Engineer: The target is a bacterial orotate phosphoribosyltransferase, an enzyme of pyrimidine biosynthesis, and the binder is a 65-residue minibinder.

Target sequence: MTMKERLMELILQHAFRYSDTPAFKLVHGGLSKFYFNCKSVTLDPEGQVLIGNLIYRAVRDLKIDAVGGLTLGADPMANATAYTSWLEKDPIQCFVVRKKAKDHGTASLIEGKVKAGNRVVVLDDVITTGGSTLQAVAACRSAGLQVVKAVVLVDRQEMDGRQNILKEVPELEALVTRDEIFERFSRKKNQ

Starting binder: SPNVIIIADDDSDMEEFFKAVRELPDYSPDVIEANIRRGYREGILSLYQAQTQLEYLKEYRRRNQ

Backbone model:
């Protein structure tokens, strides 16, 4: 079983929910048949190992300085990637993008060892419209960072998120898509 | 169907929850409450998520008396 196959099993067991009728009212979207509680995987010990390794493999040839994204969804993914990179003897920093700037203390939305000119990858746990991912991208660029790629755990494939991100970011990789998860869910249900 | 569960992200606040409730006009606050409790029982909502939504719904009812 590959790391991606094992990751999909964790998502099926812990994160993915399905209803034959639209049953999930997304606060920033409409009614959906699908829900992904990705924190049940990104905060899971095995999930962190799989995600850290898969993201590290997705970015190791890009000569990047850091990975990070909008808090809280991206935080465990960034930590897992940094930890993996250290074990691989190829250190990559991690950072956190705040949703709101601190009061008068700092104008920066970004926490972490990054500086202007650094090449970074933006992470997110699940995308719908891509809005959270693009908010992080905008914050990174305002700090002078070069965003070279986005990596997301799950692409829901419902609200043009991939298309919207690719208008602003040169590359997007989803570790798993909704269609891949639903195909696997459907096979198990038919057994 | 009465089985709709509201899904909020980490930074959703009370006003965003109220907006989601208003976008479900066919669902009374009593039905929404029952669905929050069912979402917790079925493992869809964490305890924190369910408690937060119940607190927000209590304020929603108070403002809409």
């Amino acid at each position: 079983m590959t790391m991606k196959e094992r990751l999909m099993e964790l998502i099926l067991q812990h994160a993915f929910r399905y209803s034959d009728t639209p049953a999930f009212k997304l606060v920033h979207g409409g009614l959906s048949k699908f829900y992904f509680n990705c924190k049940s995987v990104t905060l899971d010990p095995e999930g962190q190992v799989l995600i850290g390794n898969l993201i590290y493999r997705a970015v190791r040839d890009l000569k990047i300085d850091a990975v990070g994204g909008l808090t809280l969804g991206a935080d465990p993914m960034a930590n897992a990637t940094a930890y993996t990179s250290w074990l691989e003897k190829d250190p990559i920093q991690c950072f956190v993008v705040r949703k709101k700037a601190k009061d008068h203390g700092t104008a920066s939305l970004i926490e972490g060892k990054v500086k202007a000119g650094n090449r970074v990858v933006v992470l997110d746990d699940v995308i719908t419209t891509g809005g959270s991912t693009l908010q992080a991208v905008a914050a990174c660029r305002s700090a002078g960072l070069q965003v070279v790629k986005a990596v997301v755990l799950v692409d829901r494939q419902e609200m043009d998120g991939r298309q919207n991100i690719l208008k602003e970011v040169p590359e997007l990789e989803a570790l798993v898509t909704r269609d891949e998860i639903f195909e696997r869910f459907s096979r198990k249900k038919n057994q | 169907s009465p089985n709709v569960i509201i899904i909020a992200d980490d930074d959703s606040d009370m006003e965003e929850f109220f907006k989601a409730v208003r976008e479900l006009p066919d669902y009374s606050p009593d039905v929404i409450e029952a669905n929050i409790r069912r979402g917790y029982r079925e493992g869809i909502l964490s305890l924190y998520q369910a408690q937060t939504q119940l607190e927000y719904l209590k304020e929603y009812r108070r403002r809409n008396q």

Where does the binder sit?

Analyst: Along the target's strand from Ala23 to Leu26 and the following loop residues Val27 and His28. The site also includes Arg17, Leu31, Tyr35, Lys39, Leu72, Gly73 and Lys99. All structures and binding effects here are computed rather than measured.

Engineer: Each step makes substitutions in the parent, the best binder so far. How does D10I+E16R+E23P fare against the starting design?

Analyst: It is predicted to fare far worse. In the parent, loop residue Asp10 forms a salt bridge with target Lys39, while in the first helix Glu16 rests against target His28 and Glu23 pairs with target Lys25. The variant cannot be placed reliably, so its contacts are unknown. Removing acids near lysines and putting proline in a helix are both plausible causes.

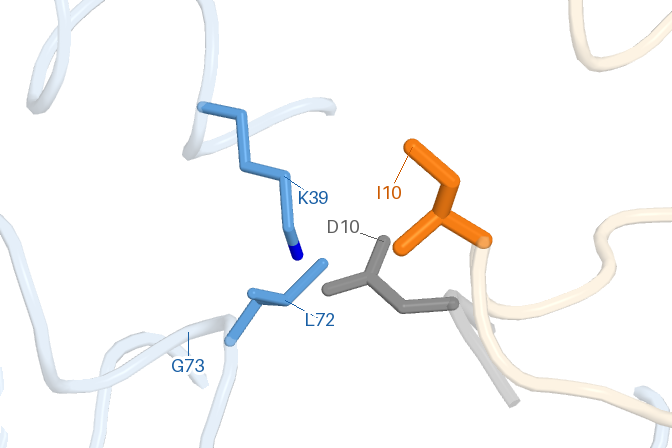
D10I is shown with the old side chain in gray, the new one in orange, and target Lys39, Leu72 and Gly73 in blue. The close-ups each come from a single predicted structure, whose polar contacts are dashed; the text goes by what most predictions agree on, which may be fewer bonds.

Engineer: Rate D10W+L24A+E42Y: helps, hurts, or neutral?

Analyst: Hurts badly, by prediction. Binder Trp10 still lies against target Leu72 but cannot form the salt bridge to Lys39. Shortening binder Leu24 removes its packing against target Lys25, and position 42, in the second helix, loses a faint touch with target Arg17. Any of these losses could contribute.

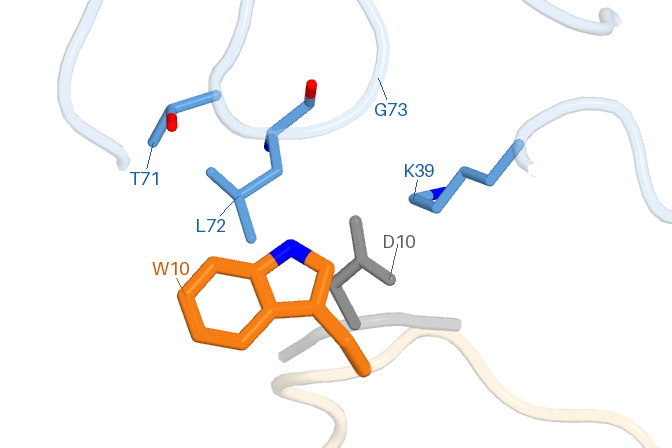
D10W is shown beside target Lys39, Thr71, Leu72 and Gly73.

Engineer: E23K: keep or toss, binding-wise?

Analyst: Toss; predicted binding worsens. Binder Lys23 still leans on target Lys25, but the salt bridge is gone. An attractive pair becomes neighboring positive charges, which probably explains the decline.

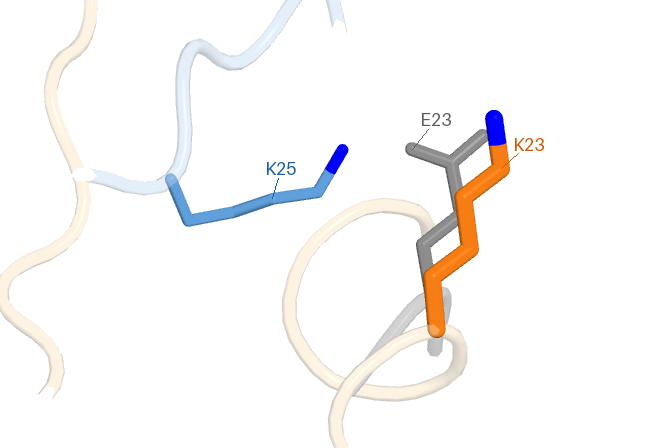
E23K is shown with target Lys25.

Engineer: Label I6N as a gain, a loss, or neutral for binding.

Analyst: A predicted loss. Ile6, in the binder's strand, packs against target Lys25. With asparagine the binder shifts: Asn6 takes over the backbone hydrogen bonding to Lys25 from binder Ile5 and Ile7, and Ile7 leaves target Phe24. New contacts, from Asn6 to target Tyr35 and binder Asp11 to target Lys39, do not compensate. Isoleucine favors strands and may help hold the pairing in register.

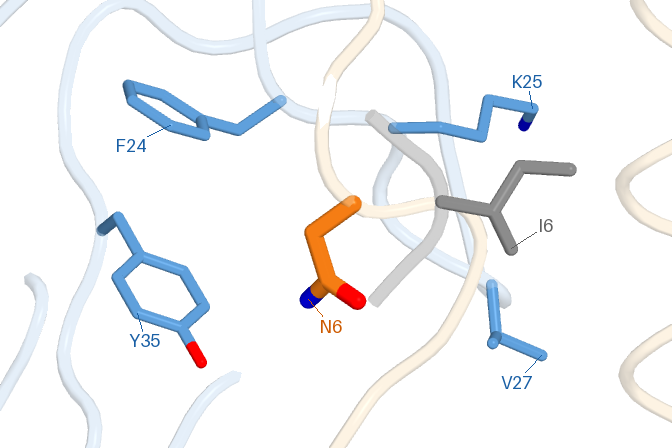
I6N is shown among target Phe24, Lys25, Val27 and Tyr35.

Engineer: How does D9L+D11E+E23D compare with the parent?

Analyst: It fares about equally in the prediction, so the parent stays. Binder Asp23 preserves the salt bridge to target Lys25. In the binder's loop, Glu11 pairs with target Lys39 instead of Lys99 and meets Leu72, while position 9 grazes target Val27 instead of His28. The binder shifts and its strand pairing rearranges, with no net benefit.

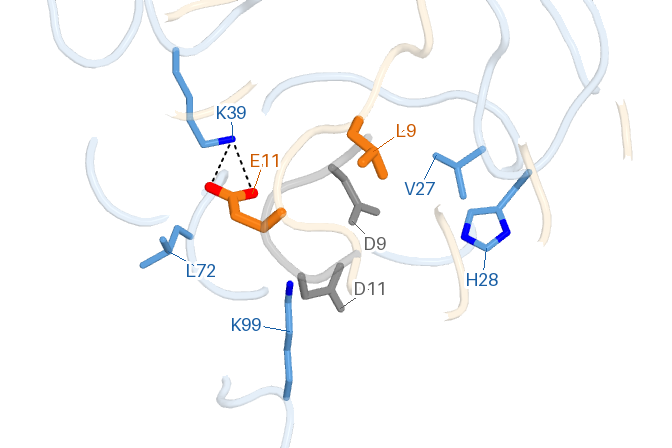
D11E and D9L are shown with target Val27, His28, Lys39, Leu72 and Lys99.

Engineer: Does E16Q help, hurt, or make no difference?

Analyst: It is predicted to be neutral and is not carried forward. Binder Gln16 only brushes target Val27 and His28, where glutamate packed against His28, and binder Asp10 gains a hydrogen bond to the backbone of target Leu72. The charge at position 16 seems dispensable.

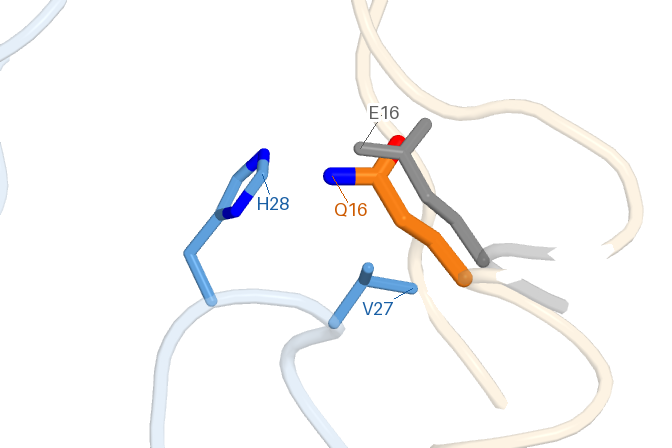
E16Q is shown next to target Val27 and His28.

Engineer: A20E+E23K+L24T: keep or toss?

Analyst: Toss; computed binding is weaker. Binder Glu20, replacing an alanine that rested on target Lys25, forms a salt bridge with that lysine and reaches Val27. Binder Thr24 stays against Lys25, but Lys23 hardly reaches it and Ile6 loses its packing there. E23K is unfavorable alone, and the added acid apparently cannot rescue this combination.

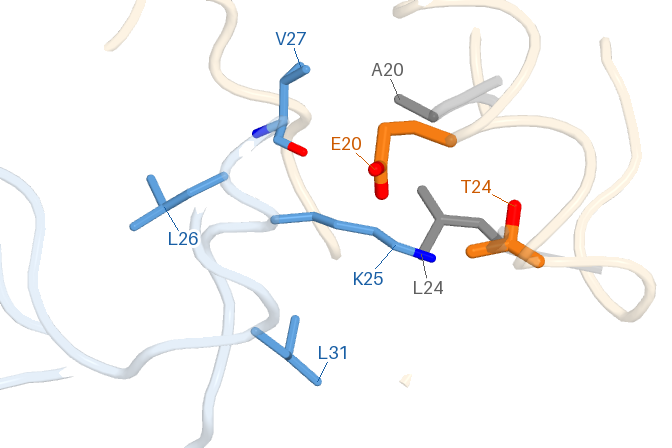
A20E and L24T are shown with target Lys25, Leu26, Val27 and Leu31.

Engineer: Is I6F+A8P+E16Q a gain, a loss, or neutral?

Analyst: A loss in modelled binding. Binder Phe6 retains contact with target Lys25, Gln16 settles against target Val27, and Asp10 gains hydrogen bonds. However, Pro8 has less contact with Val27 than alanine did, and binder Ile7 loses its backbone hydrogen bond there. Proline may distort the end of the strand, though Phe6 could share the blame.

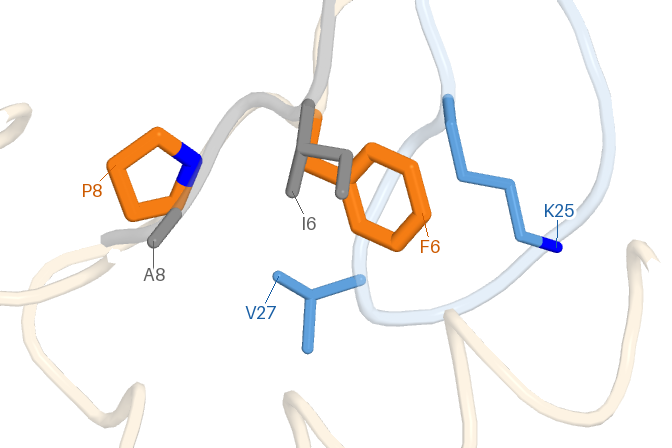
I6F and A8P are shown beside target Lys25 and Val27.

Engineer: How does S12T fare?

Analyst: It is predicted to fare better and becomes the parent. Ser12, in the binder's loop, only skims target Val27 and His28, whereas Thr12 packs against Val27. Threonine keeps the hydroxyl and adds a methyl group, which likely suits the nonpolar valine.

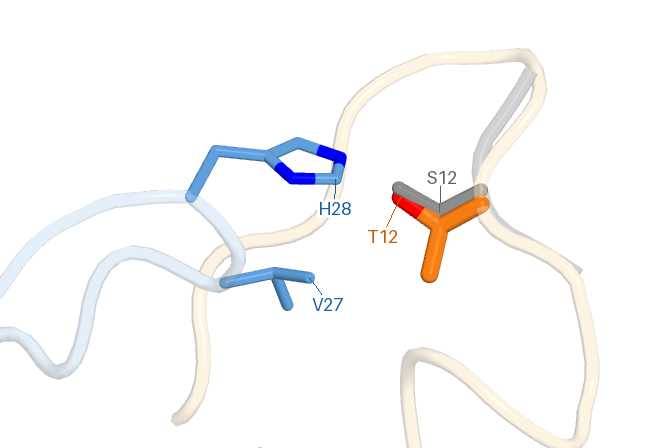
S12T is shown with target Val27 and His28.

Engineer: Rate S1Q+N3P+I5F: helps, hurts, or neutral?

Analyst: Helps, by prediction, and all three join Thr12 in the parent. Binder Phe5 keeps the backbone hydrogen bonds to target Ala23 and Lys25 and adds packing against Phe24. That aromatic contact is the likeliest explanation, though it is not isolated. As before, binder position 1 has no lasting contact and position 3 just grazes Ala23.

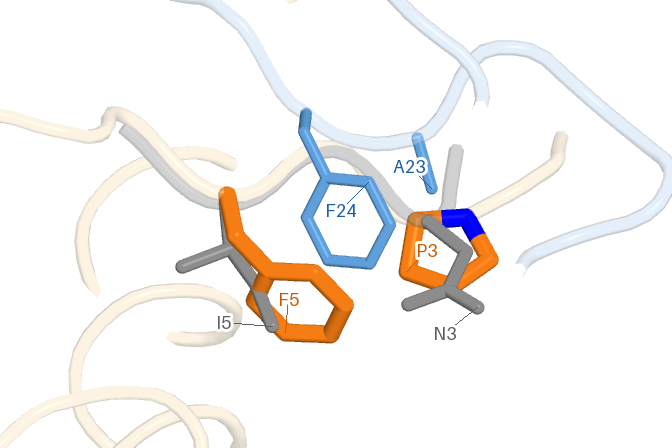
I5F and N3P are shown next to target Ala23 and Phe24.

Engineer: P3I+I7A+I44Y: keep or toss?

Analyst: Toss; expected binding worsens. Binder Ile7 nestles among target Phe24, Leu26 and Tyr35. Alanine reaches only Leu26 of these and loses the backbone hydrogen bond to Val27, suggesting that this hydrophobic patch needs more bulk. Binder Tyr44 keeps its loop against Phe24 and Tyr35, adding contact with target Arg17 and a backbone hydrogen bond to Tyr35, without rescuing the variant. Position 3 remains peripheral.

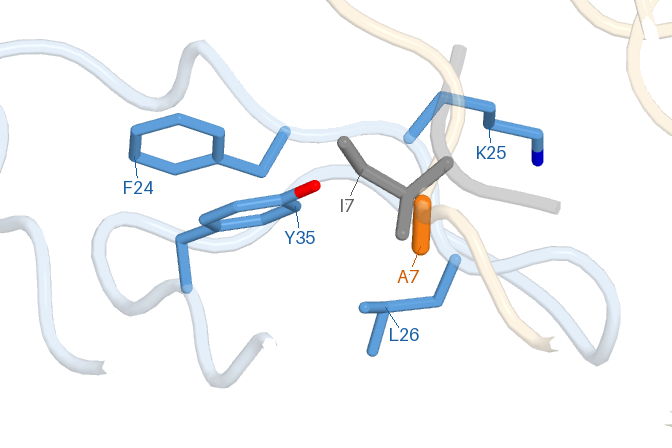
I7A is shown among target Phe24, Lys25, Leu26 and Tyr35.

Engineer: Label L24R+E42Y+I44V as gain, loss, or neutral.

Analyst: A large predicted loss. In the parent, Leu24 lies against target Lys25, the backbone of Glu42 hydrogen-bonds to target Arg17, and Ile44 covers target Phe24 and Tyr35. The variant has no trustworthy placement, so contacts cannot settle the cause. Arginine may repel Lys25, and valine offers the aromatic rings less surface.

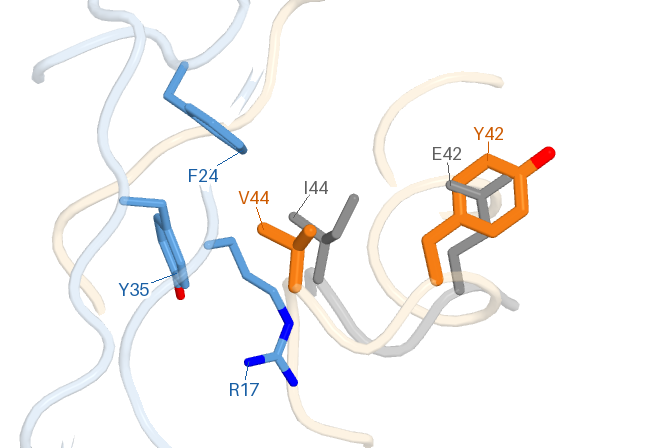
I44V and E42Y are shown with target Arg17, Phe24 and Tyr35.

Engineer: How does Q1S+V4T fare against the parent?

Analyst: It is predicted to fare worse. Binder Val4, just before the strand, packs against target Leu31, while Thr4 makes only glancing contacts. Threonine is similar in shape but more polar, probably a poorer match for leucine. Position 1 has no stable contact either way, making V4T the likelier cause.

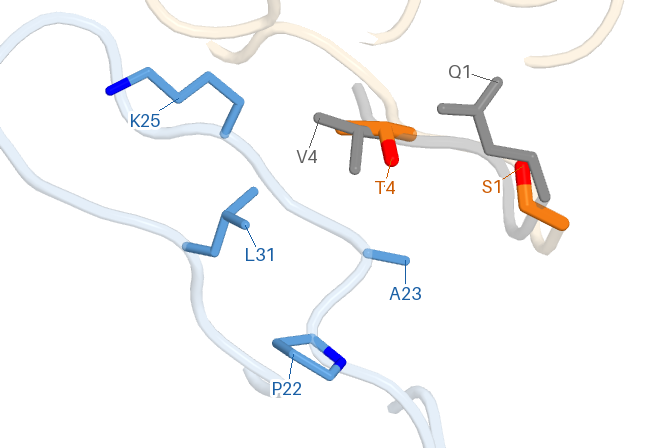
V4T and Q1S are shown with target Pro22, Ala23, Lys25 and Leu31.

Engineer: How would you rate F5I+T12S+L24D?

Analyst: It hurts predicted binding greatly. The reversions remove binder Phe5's packing against target Phe24 and most of Thr12's contact with target Val27. Binder Asp24 also fails to hold target Lys25 as leucine did, despite its complementary charge. The losses probably add up.

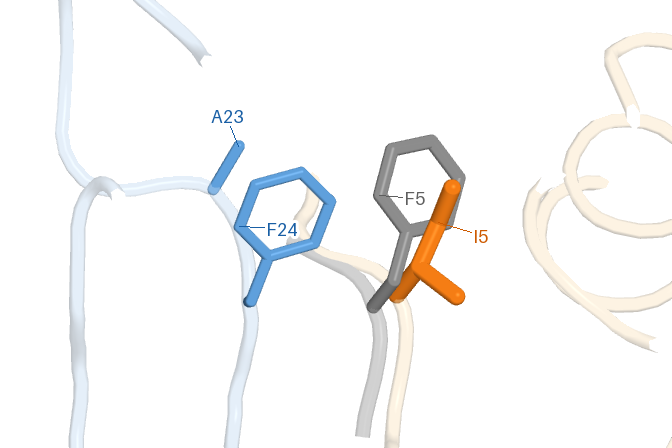
F5I is shown beside target Ala23 and Phe24.

Engineer: P3T+V4K+F5I: keep or toss?

Analyst: Toss; modelled binding declines. Binder Lys4 packs against target Ala23 and Leu31, Thr3 stays marginal, and Glu16 gains a hydrogen bond to target His28. But Ile5 again lacks the contact with target Phe24, which supports a role for the binder's aromatic ring without proving it.

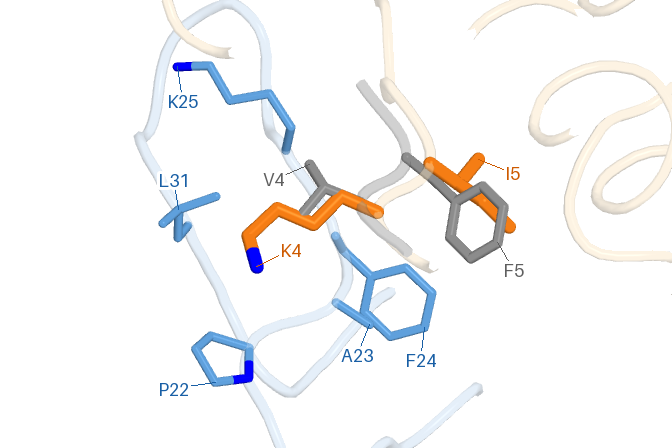
F5I and V4K are shown with target Pro22, Ala23, Phe24, Lys25 and Leu31.

Engineer: E16D+E23Q: gain, loss, or neutral?

Analyst: Neutral by prediction, so the parent stays. Binder Asp16 still rests against target His28. Gln23 keeps its packing against target Lys25 and replaces the salt bridge with a hydrogen bond, while binder Asp10 and Ala20 pick up contacts. An uncharged polar partner for Lys25 seems acceptable in this combination.

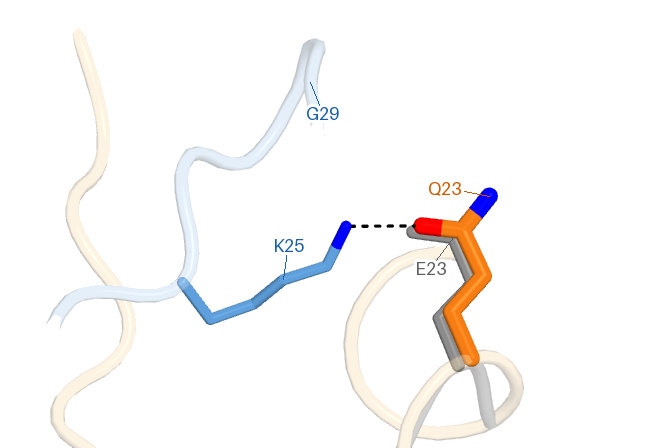
E23Q is shown next to target Lys25 and Gly29.

Engineer: How does A8L+F18S fare?

Analyst: It is predicted to fare better, and both substitutions are kept. Binder Leu8 only brushes target Val27, as Ala8 does in this parent, and position 18 in the first helix has no lasting target contact before or after. Elsewhere, binder Asp9 and Glu16 gain hydrogen bonds to target His28, while Asp11 loses its salt bridge to target Lys99. The substituted residues' own contacts do not explain the gain, which may be indirect.

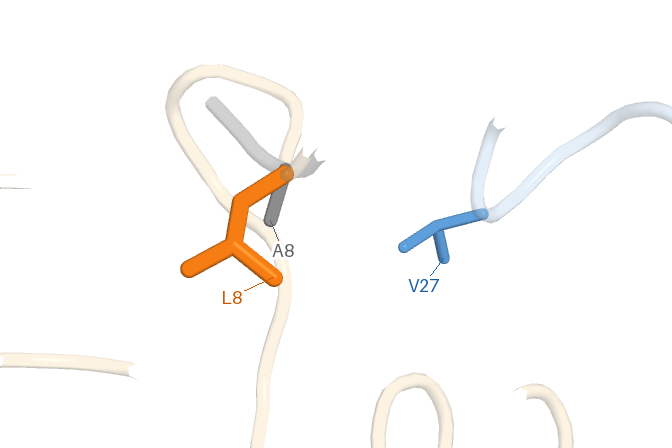
A8L is shown with target Val27.

Engineer: Which design is best overall?

Analyst: The one carrying S1Q+N3P+I5F+A8L+S12T+F18S. It is predicted to bind far better than the start, with a confidently modelled interface.

Final binder: QPPVFIILDDDTDMEEFSKAVRELPDYSPDVIEANIRRGYREGILSLYQAQTQLEYLKEYRRRNQ

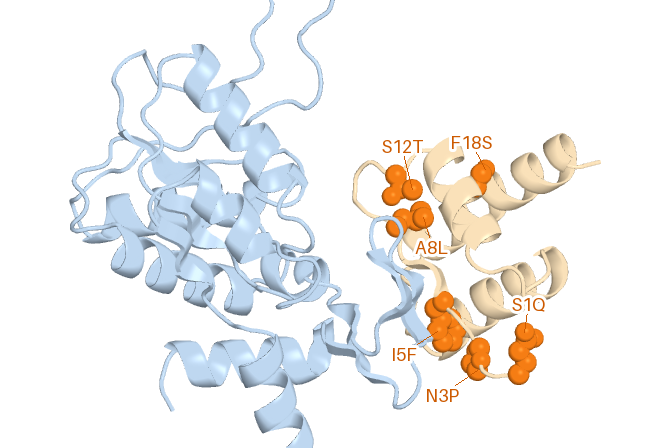
The whole final complex is shown with the target in pale blue, the binder in pale orange, and side chains that differ from the start as orange spheres.

Engineer: What does this target want from a binder?

Analyst: The predictions favor a binder strand whose backbone pairs with target Ala23, Lys25 and Val27, supported by hydrophobic side chains: Val4 against target Leu31, Phe5 against target Phe24, Ile6 along target Lys25, and Ile7 among target Phe24, Leu26 and Tyr35. Binder Thr12 against target Val27 is the one gain traced to a single substitution.

Around that strand, they favor binder Leu24 and an acidic or neutral polar residue at position 23 beside target Lys25. The best design also pairs Asp10 with target Lys39, offers target His28 hydrogen bonds from Asp9 and Glu16, and meets target Arg17 with the backbone of Gly43.

They disfavor lysine at binder position 23 and asparagine at 6. With less certainty, because these come only in combinations, they also argue against proline at 8 or 23, threonine at 4, alanine at 7, a hydrophobic residue at 10, and replacing Leu24.